The surface this binder covers is a largely hydrophobic stretch of helices and connecting loops, with charged residues along its edges. It belongs to a coil-containing protein from an unclassified Caudoviricetes phage, and the binder, a 63-residue miniprotein, lays two helices across it.

Target: MKMSDVFDGEVIQDGDTILANGYGELADFSGYKKEARYVAHAVNSHDKLTDINKKLLVALCDIQGMCIGDIAMGYKLDPESIGMMIYEATGMTHPELSAKLNQEGEG

Starting binder: NEEELEELRYKKFRILYSMEQLKALKKQFGENNPQIKKAIDSILEILEKYVKKLEEEIKEAEQ

Predicted complex (target, then binder):
Amino acid sequence: MKMSDVFDGEVIQDGDTILANGYGELADFSGYKKEARYVAHAVNSHDKLTDINKKLLVALCDIQGMCIGDIAMGYKLDPESIGMMIYEATGMTHPELSAKLNQEGEG
Amino acid sequence: NEEELEELRYKKFRILYSMEQLKALKKQFGENNPQIKKAIDSILEILEKYVKKLEEEIKEAEQ
């Protein structure tokens, strides 16, 4: 279930409360402003992450089909097309991905 | 013959570069999405066979 299946637009922080377009106030964190900020951020980030995962899976299926077809056509694979398809789906270049792998982003 | 050998080595390098990109992508997105992990592993398996074929061709050309 995506956030956009539930809310029409972004969730907005207004002080100690969070709001949804078309709904009004969703929650009141009464004195816990940082917590309201975090919750609004997490909700808004959910659809972006879901959308990236969907685009990436489509791109990976296309890459797999290209690899299989190119092998059948005598190994005419163009490796740079793989990198371009990943970039179009994620916005990340090879150096950006490699940097995340080498950092403690892995844990 | 020398030009052919260099072209094969360059092609192998380009494929290995793409495989490293896919491995990084698997680590970034595959831990929390089994479908992405499975798709990347499938592509890596195909590319590994491609590299092995290139390695055989390079070995023959070095003769």

All structures and binding changes here are computed, and none is confirmed by measurement. Each variant mutates one binder residue in the running best, which is initially the starting design.

## Leu25Phe

Carrying Leu25Phe, the complex is predicted to be less stable than the starting one. Leu25, on the binder's first helix, nestles among the target's Leu56, Ile86 and Leu97. With phenylalanine there is no reliable model of the complex, perhaps because the ring is too bulky for this spot.

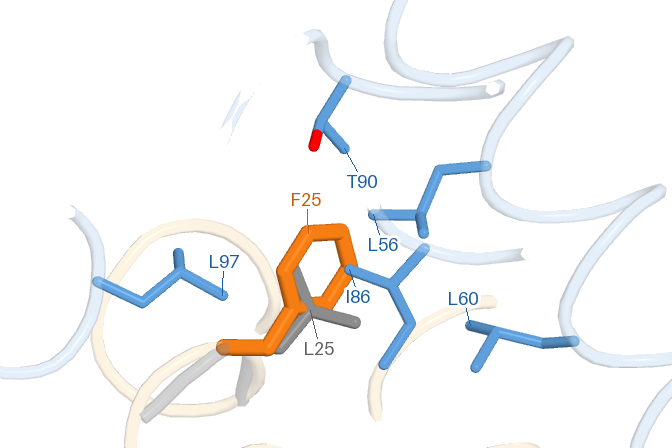
Leu25Phe overlaid on the earlier pose near Leu56, Ile86 and Leu97, with the old side chain gray, the new one orange and target residues blue. Each close-up shows one of several predicted models, with close polar atoms joined by dashes; only those that persist from model to model count as bonds in the text.

## Lys27Arg

Modeling Lys27Arg suggests that it impairs binding. The first-helix lysine leans on the target's Leu101. Arginine keeps the charge, yet the binder's placement becomes uncertain, and the contacts do not say why.

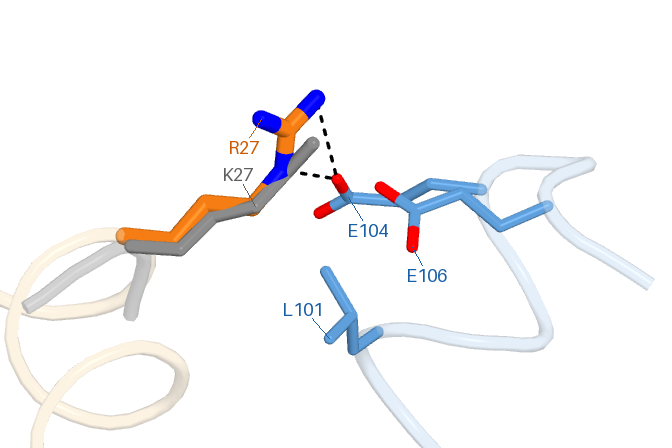
Lys27Arg with the target's Leu101, Glu104 and Glu106.

## Arg14Ala

Arg14Ala is predicted to lower affinity. From the first helix, Arg14 forms salt bridges with the target's Asp78 and Glu80 and rests against Pro79. Alanine has neither the charge nor the reach, which probably explains why no dependable pose emerges.

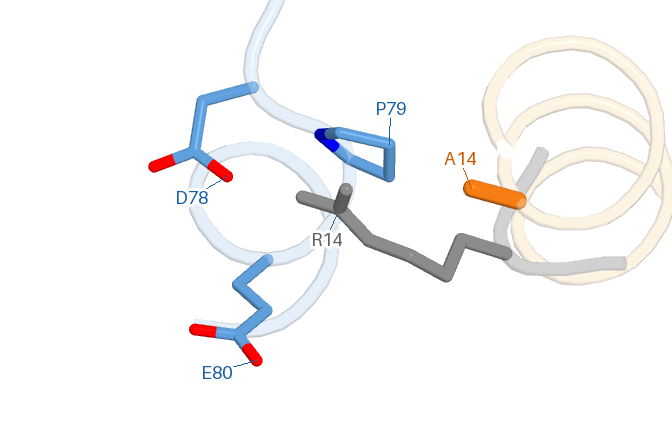
Arg14Ala with the target's Asp78, Pro79 and Glu80.

## Leu22Phe

According to the prediction, Leu22Phe makes the binder worse at holding the target. Leu22, midway along the first helix, meets the target's Ile82 and Ile86. The variant cannot be placed with confidence, and a rigid ring may fit poorly against these branched side chains.

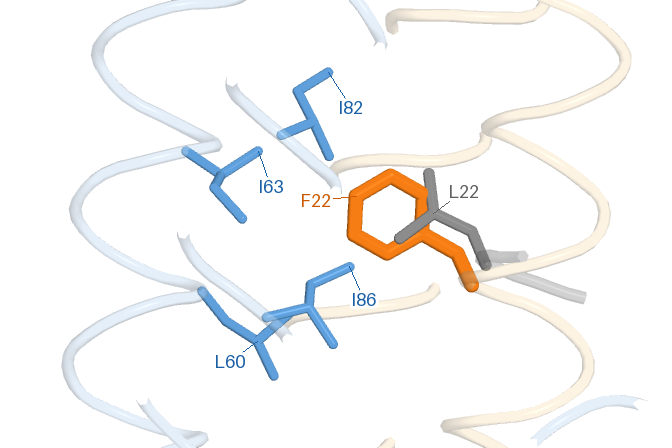
Leu22Phe with the target's Leu60, Ile63, Ile82 and Ile86.

## Ala24Tyr

With Ala24Tyr, binding is expected to go down. This small first-helix residue lies against the target's Leu97 and Leu101. Tyrosine may crowd them, though the resulting model is too uncertain to show it.

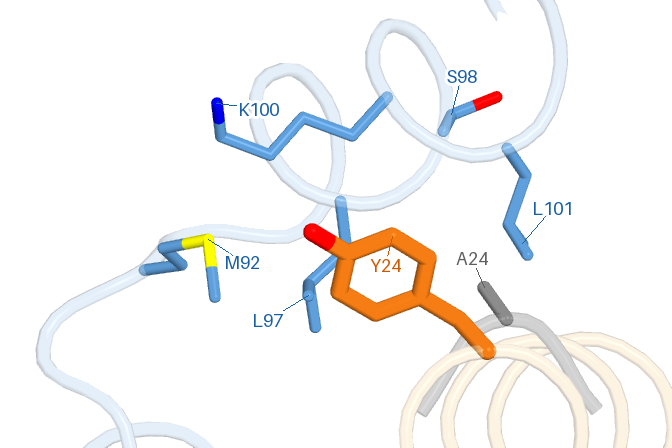
Ala24Tyr with the target's Met92, Leu97, Lys100 and Leu101.

## Ile36Val

Carrying Ile36Val, the modeled complex appears less stable than the running best. Ile36, early in the second helix, touches the target's Asn53, Leu56 and Leu57. Valine is a carbon shorter and gives no trustworthy pose, suggesting that the extra reach matters.

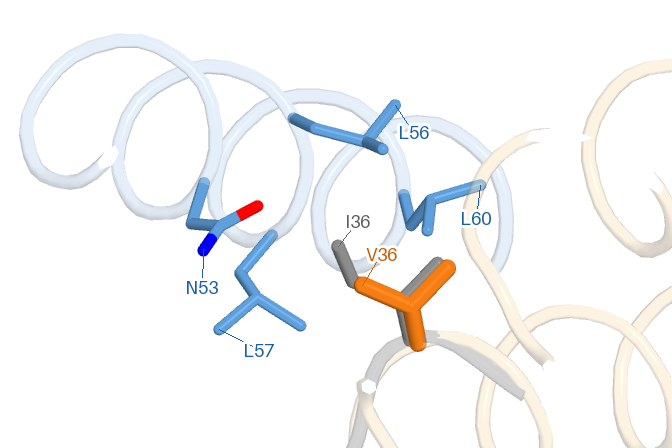
Ile36Val with the target's Asn53, Leu56, Leu57 and Leu60.

## Gln35Lys

In the model, Gln35Lys appears to weaken binding. The second-helix glutamine lies against the target's Leu57, while the lysine variant has no clear binding position. A charge beside leucine may be unwelcome, but that is a guess.

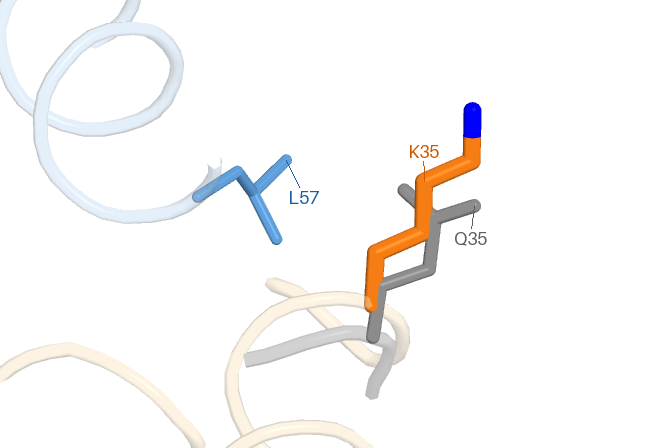
Gln35Lys with the target's Leu57.

## Leu47Ile

Leu47Ile is predicted to leave affinity about the same. Leu47, on the second helix, only grazes the target's Cys67, Leu77 and Ile82, whereas isoleucine settles against Cys67 and Leu77.

Elsewhere, the binder's Ile15, Ser18 and Gln28 gain contact with the target's Leu77, Pro79 and Lys100, respectively, but Arg14 loses its salt bridge to Asp78. These shifts may cancel out. The starting design remains the running best.

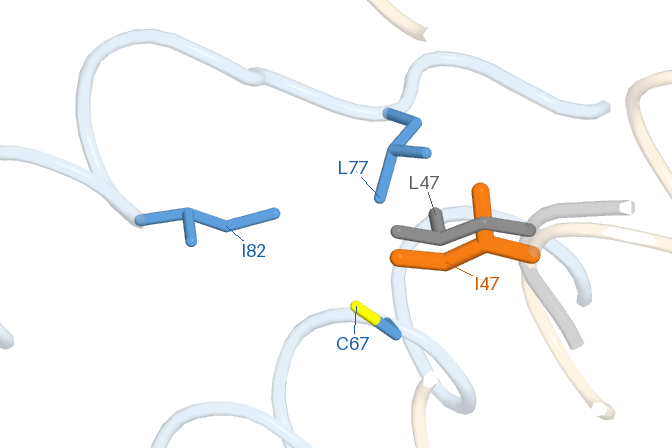
Leu47Ile with the target's Cys67, Leu77 and Ile82.

## Gln28Tyr

According to the prediction, Gln28Tyr makes the binder better at holding the target. Near the end of the first helix, glutamine scarcely reaches the target's Lys100. Tyrosine spreads across Met92, Leu97, Lys100, Leu101 and Glu104.

Covering this mostly nonpolar patch probably outweighs the contact that the binder's Ala24 loses with Leu101. The variant becomes the running best.

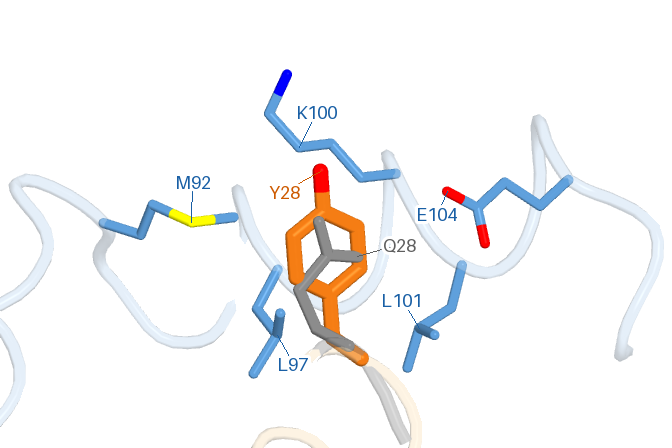
Gln28Tyr with the target's Met92, Leu97, Lys100, Leu101 and Glu104.

## Lys53Gln

If Lys53Gln is applied, predicted binding falls sharply. Far along the second helix, Lys53 lies against the target's Tyr75, and a long, positively charged side chain is a natural partner for an aromatic ring. Glutamine is shorter and neutral, which may be why the binder no longer finds a convincing position.

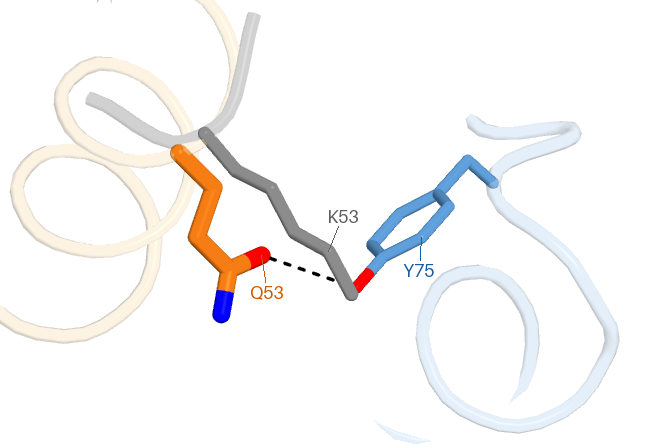
Lys53Gln with the target's Tyr75.

## Ile40Phe

Carrying Ile40Phe, the complex is predicted to be far less stable than the running best. Ile40, on the second helix, presses against the target's Leu60. No reliable pose survives the mutation, plausibly because the ring needs more room than the helices allow.

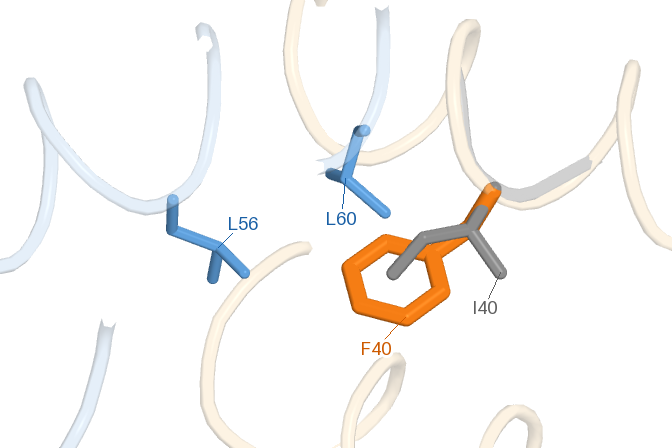
Ile40Phe overlaid on the earlier pose near the target's Leu56 and Leu60.

## Leu22Lys

Modeling Leu22Lys points to badly impaired binding. In the running best, Leu22 contacts the target's Ile82. Lysine would bring a charge into these oily surroundings, and the pose becomes uncertain. Together with the phenylalanine result, this suggests that the site needs both a nonpolar side chain and a suitable shape.

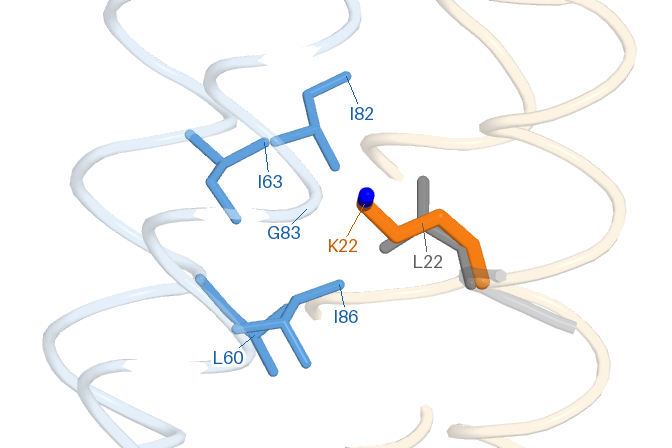
Leu22Lys overlaid on the earlier pose near the target's Leu60, Ile63, Ile82 and Ile86.

## Ser18Gln

Ser18Gln is predicted to enhance affinity. The first-helix serine hydrogen-bonds to the backbone of the target's Pro79 and touches Ile82. The longer glutamine lies along both residues and bonds to the backbone of Gly83 instead.

Adding packing while keeping a backbone bond may account for the gain, even though the binder's Ser42 loses its hydrogen bond to the target's Gln64. Gln18 joins Tyr28 in the running best.

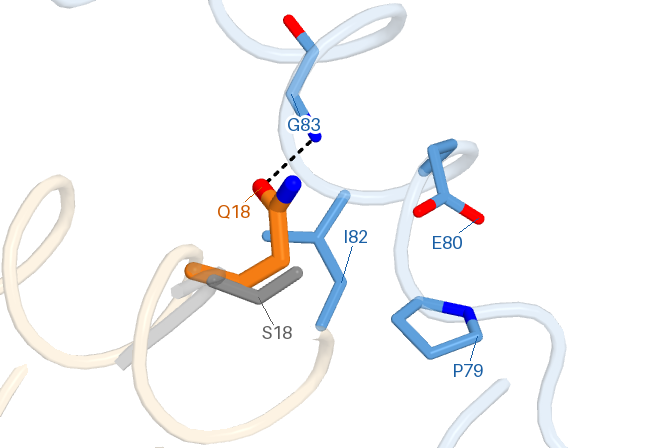
Ser18Gln with the target's Pro79, Glu80, Ile82 and Gly83.

## Lys11Met

By the prediction, Lys11Met gives the binder a better hold on the target. Lys11, early in the first helix, hydrogen-bonds to the target's loop backbone at Tyr75 and Leu77. Methionine gives up those bonds and nestles against Lys76 and Pro79.

The binder's Tyr50 now bonds to the Leu77 backbone and stops packing against Tyr75. Its Arg14 also loses the salt bridge to Asp78, and its Leu22 loses contact with Ile82. Nonpolar packing, along with removing a positive charge near the target's Lys76, may outweigh these losses. Met11 is carried forward.

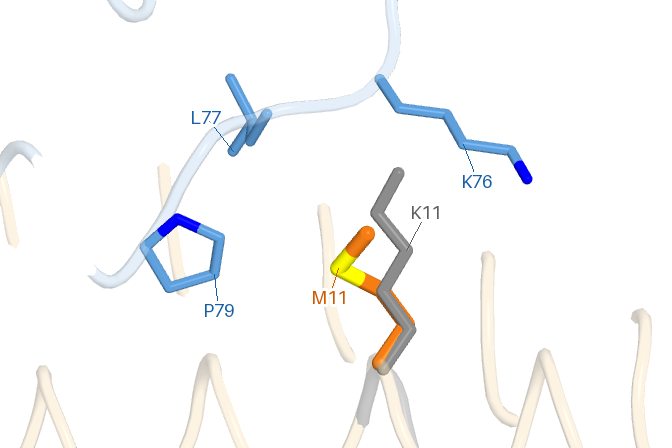
Lys11Met with the target's Lys76, Leu77 and Pro79, the old binder overlaid on the new pose.

## Met11Leu

With Met11Leu, binding is expected to stay roughly flat. Leucine meets the same target residues, Lys76 and Pro79, although the binder's Ile15 slips off Leu77. Nonpolar character seems to matter more here than exact shape. The running best keeps methionine.

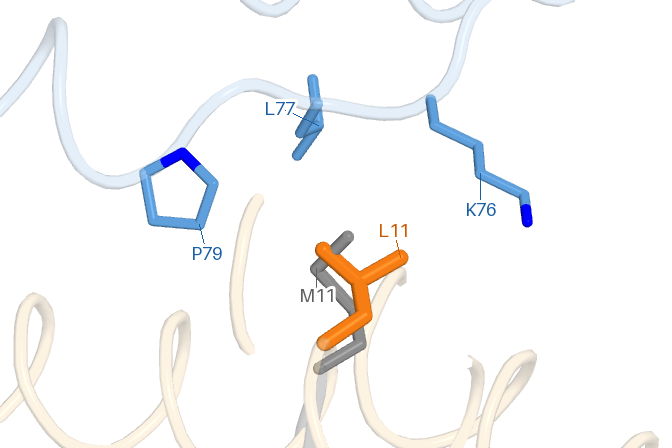
Met11Leu with the target's Lys76, Leu77 and Pro79.

## Lys38Ile

Carrying Lys38Ile, the modeled complex appears about as stable as the running best. Neither side chain makes lasting contact with the target from this second-helix position, so the added hydrophobicity presumably has nothing to act on. Lys38 stays.

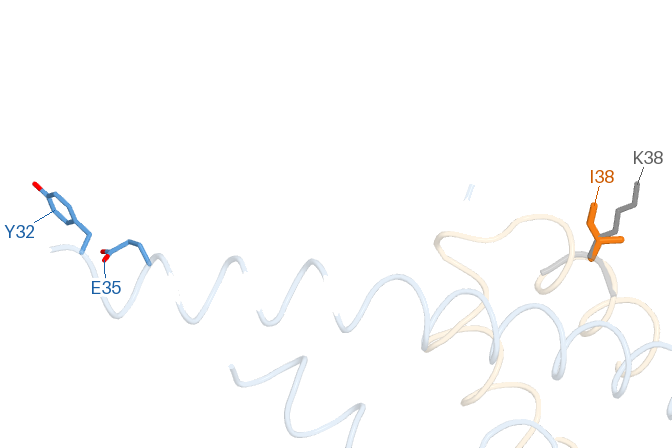
Lys38Ile with the target's Tyr32 and Glu35.

## Tyr28Leu

In the model, Tyr28Leu leaves binding essentially unaffected. Leucine keeps tyrosine's contacts with the target's Leu97, Lys100 and Leu101 but misses Met92. The binder's Gln21 picks up Leu97, while its Ile15 and Phe29 lose Leu77 and Thr90, respectively.

The benefit at this position therefore seems to come from nonpolar coverage, with no need for an aromatic ring. The running best keeps tyrosine.

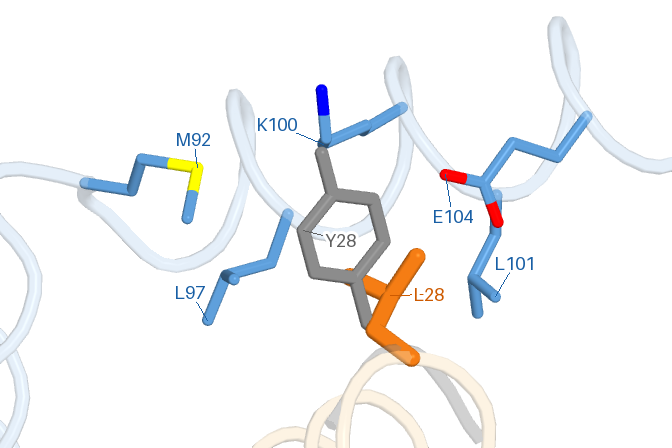
Tyr28Leu with the target's Met92, Leu97, Lys100, Leu101 and Glu104.

## What this target wants

The best design overall combines Lys11Met, Ser18Gln and Gln28Tyr. It has a confidently modeled interface and is predicted to bind far better than the starting design.

Final binder: NEEELEELRYMKFRILYQMEQLKALKKYFGENNPQIKKAIDSILEILEKYVKKLEEEIKEAEQ

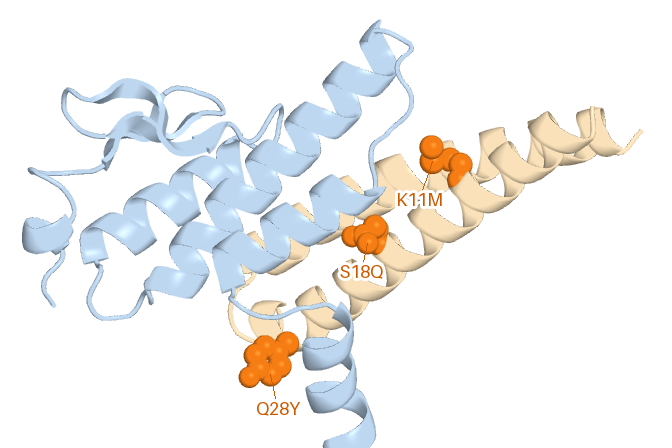
The final complex, with the target pale blue, the binder pale orange and the side chains that differ from the start as orange spheres.

The predictions favor keeping the binder's aliphatic center: Leu22, Leu25, Ile36 and Ile40, facing the target's Leu56, Leu57, Leu60 and Ile86. The binder's Phe29, Ile43, Ile46 and Tyr50 extend this hydrophobic surface, and its Tyr17 and Gln21 engage the target's His94, though none of these was varied.

Around that center, the models favor methionine or leucine at binder position 11, against the target's Lys76 and Pro79, and tyrosine or leucine at 28, over Leu97, Lys100 and Leu101. At 18 they favor glutamine, which reaches the target's Gly83 backbone. They also favor retaining the binder's Arg14 opposite Glu80, along with its Lys27, Gln35 and Lys53.

The predictions argue against aromatic bulk at binder positions 22, 24, 25 and 40, a positive charge at 22, and a shorter side chain at 36. Added hydrophobicity brings no predicted benefit at 38, where it has no steady partner on the target.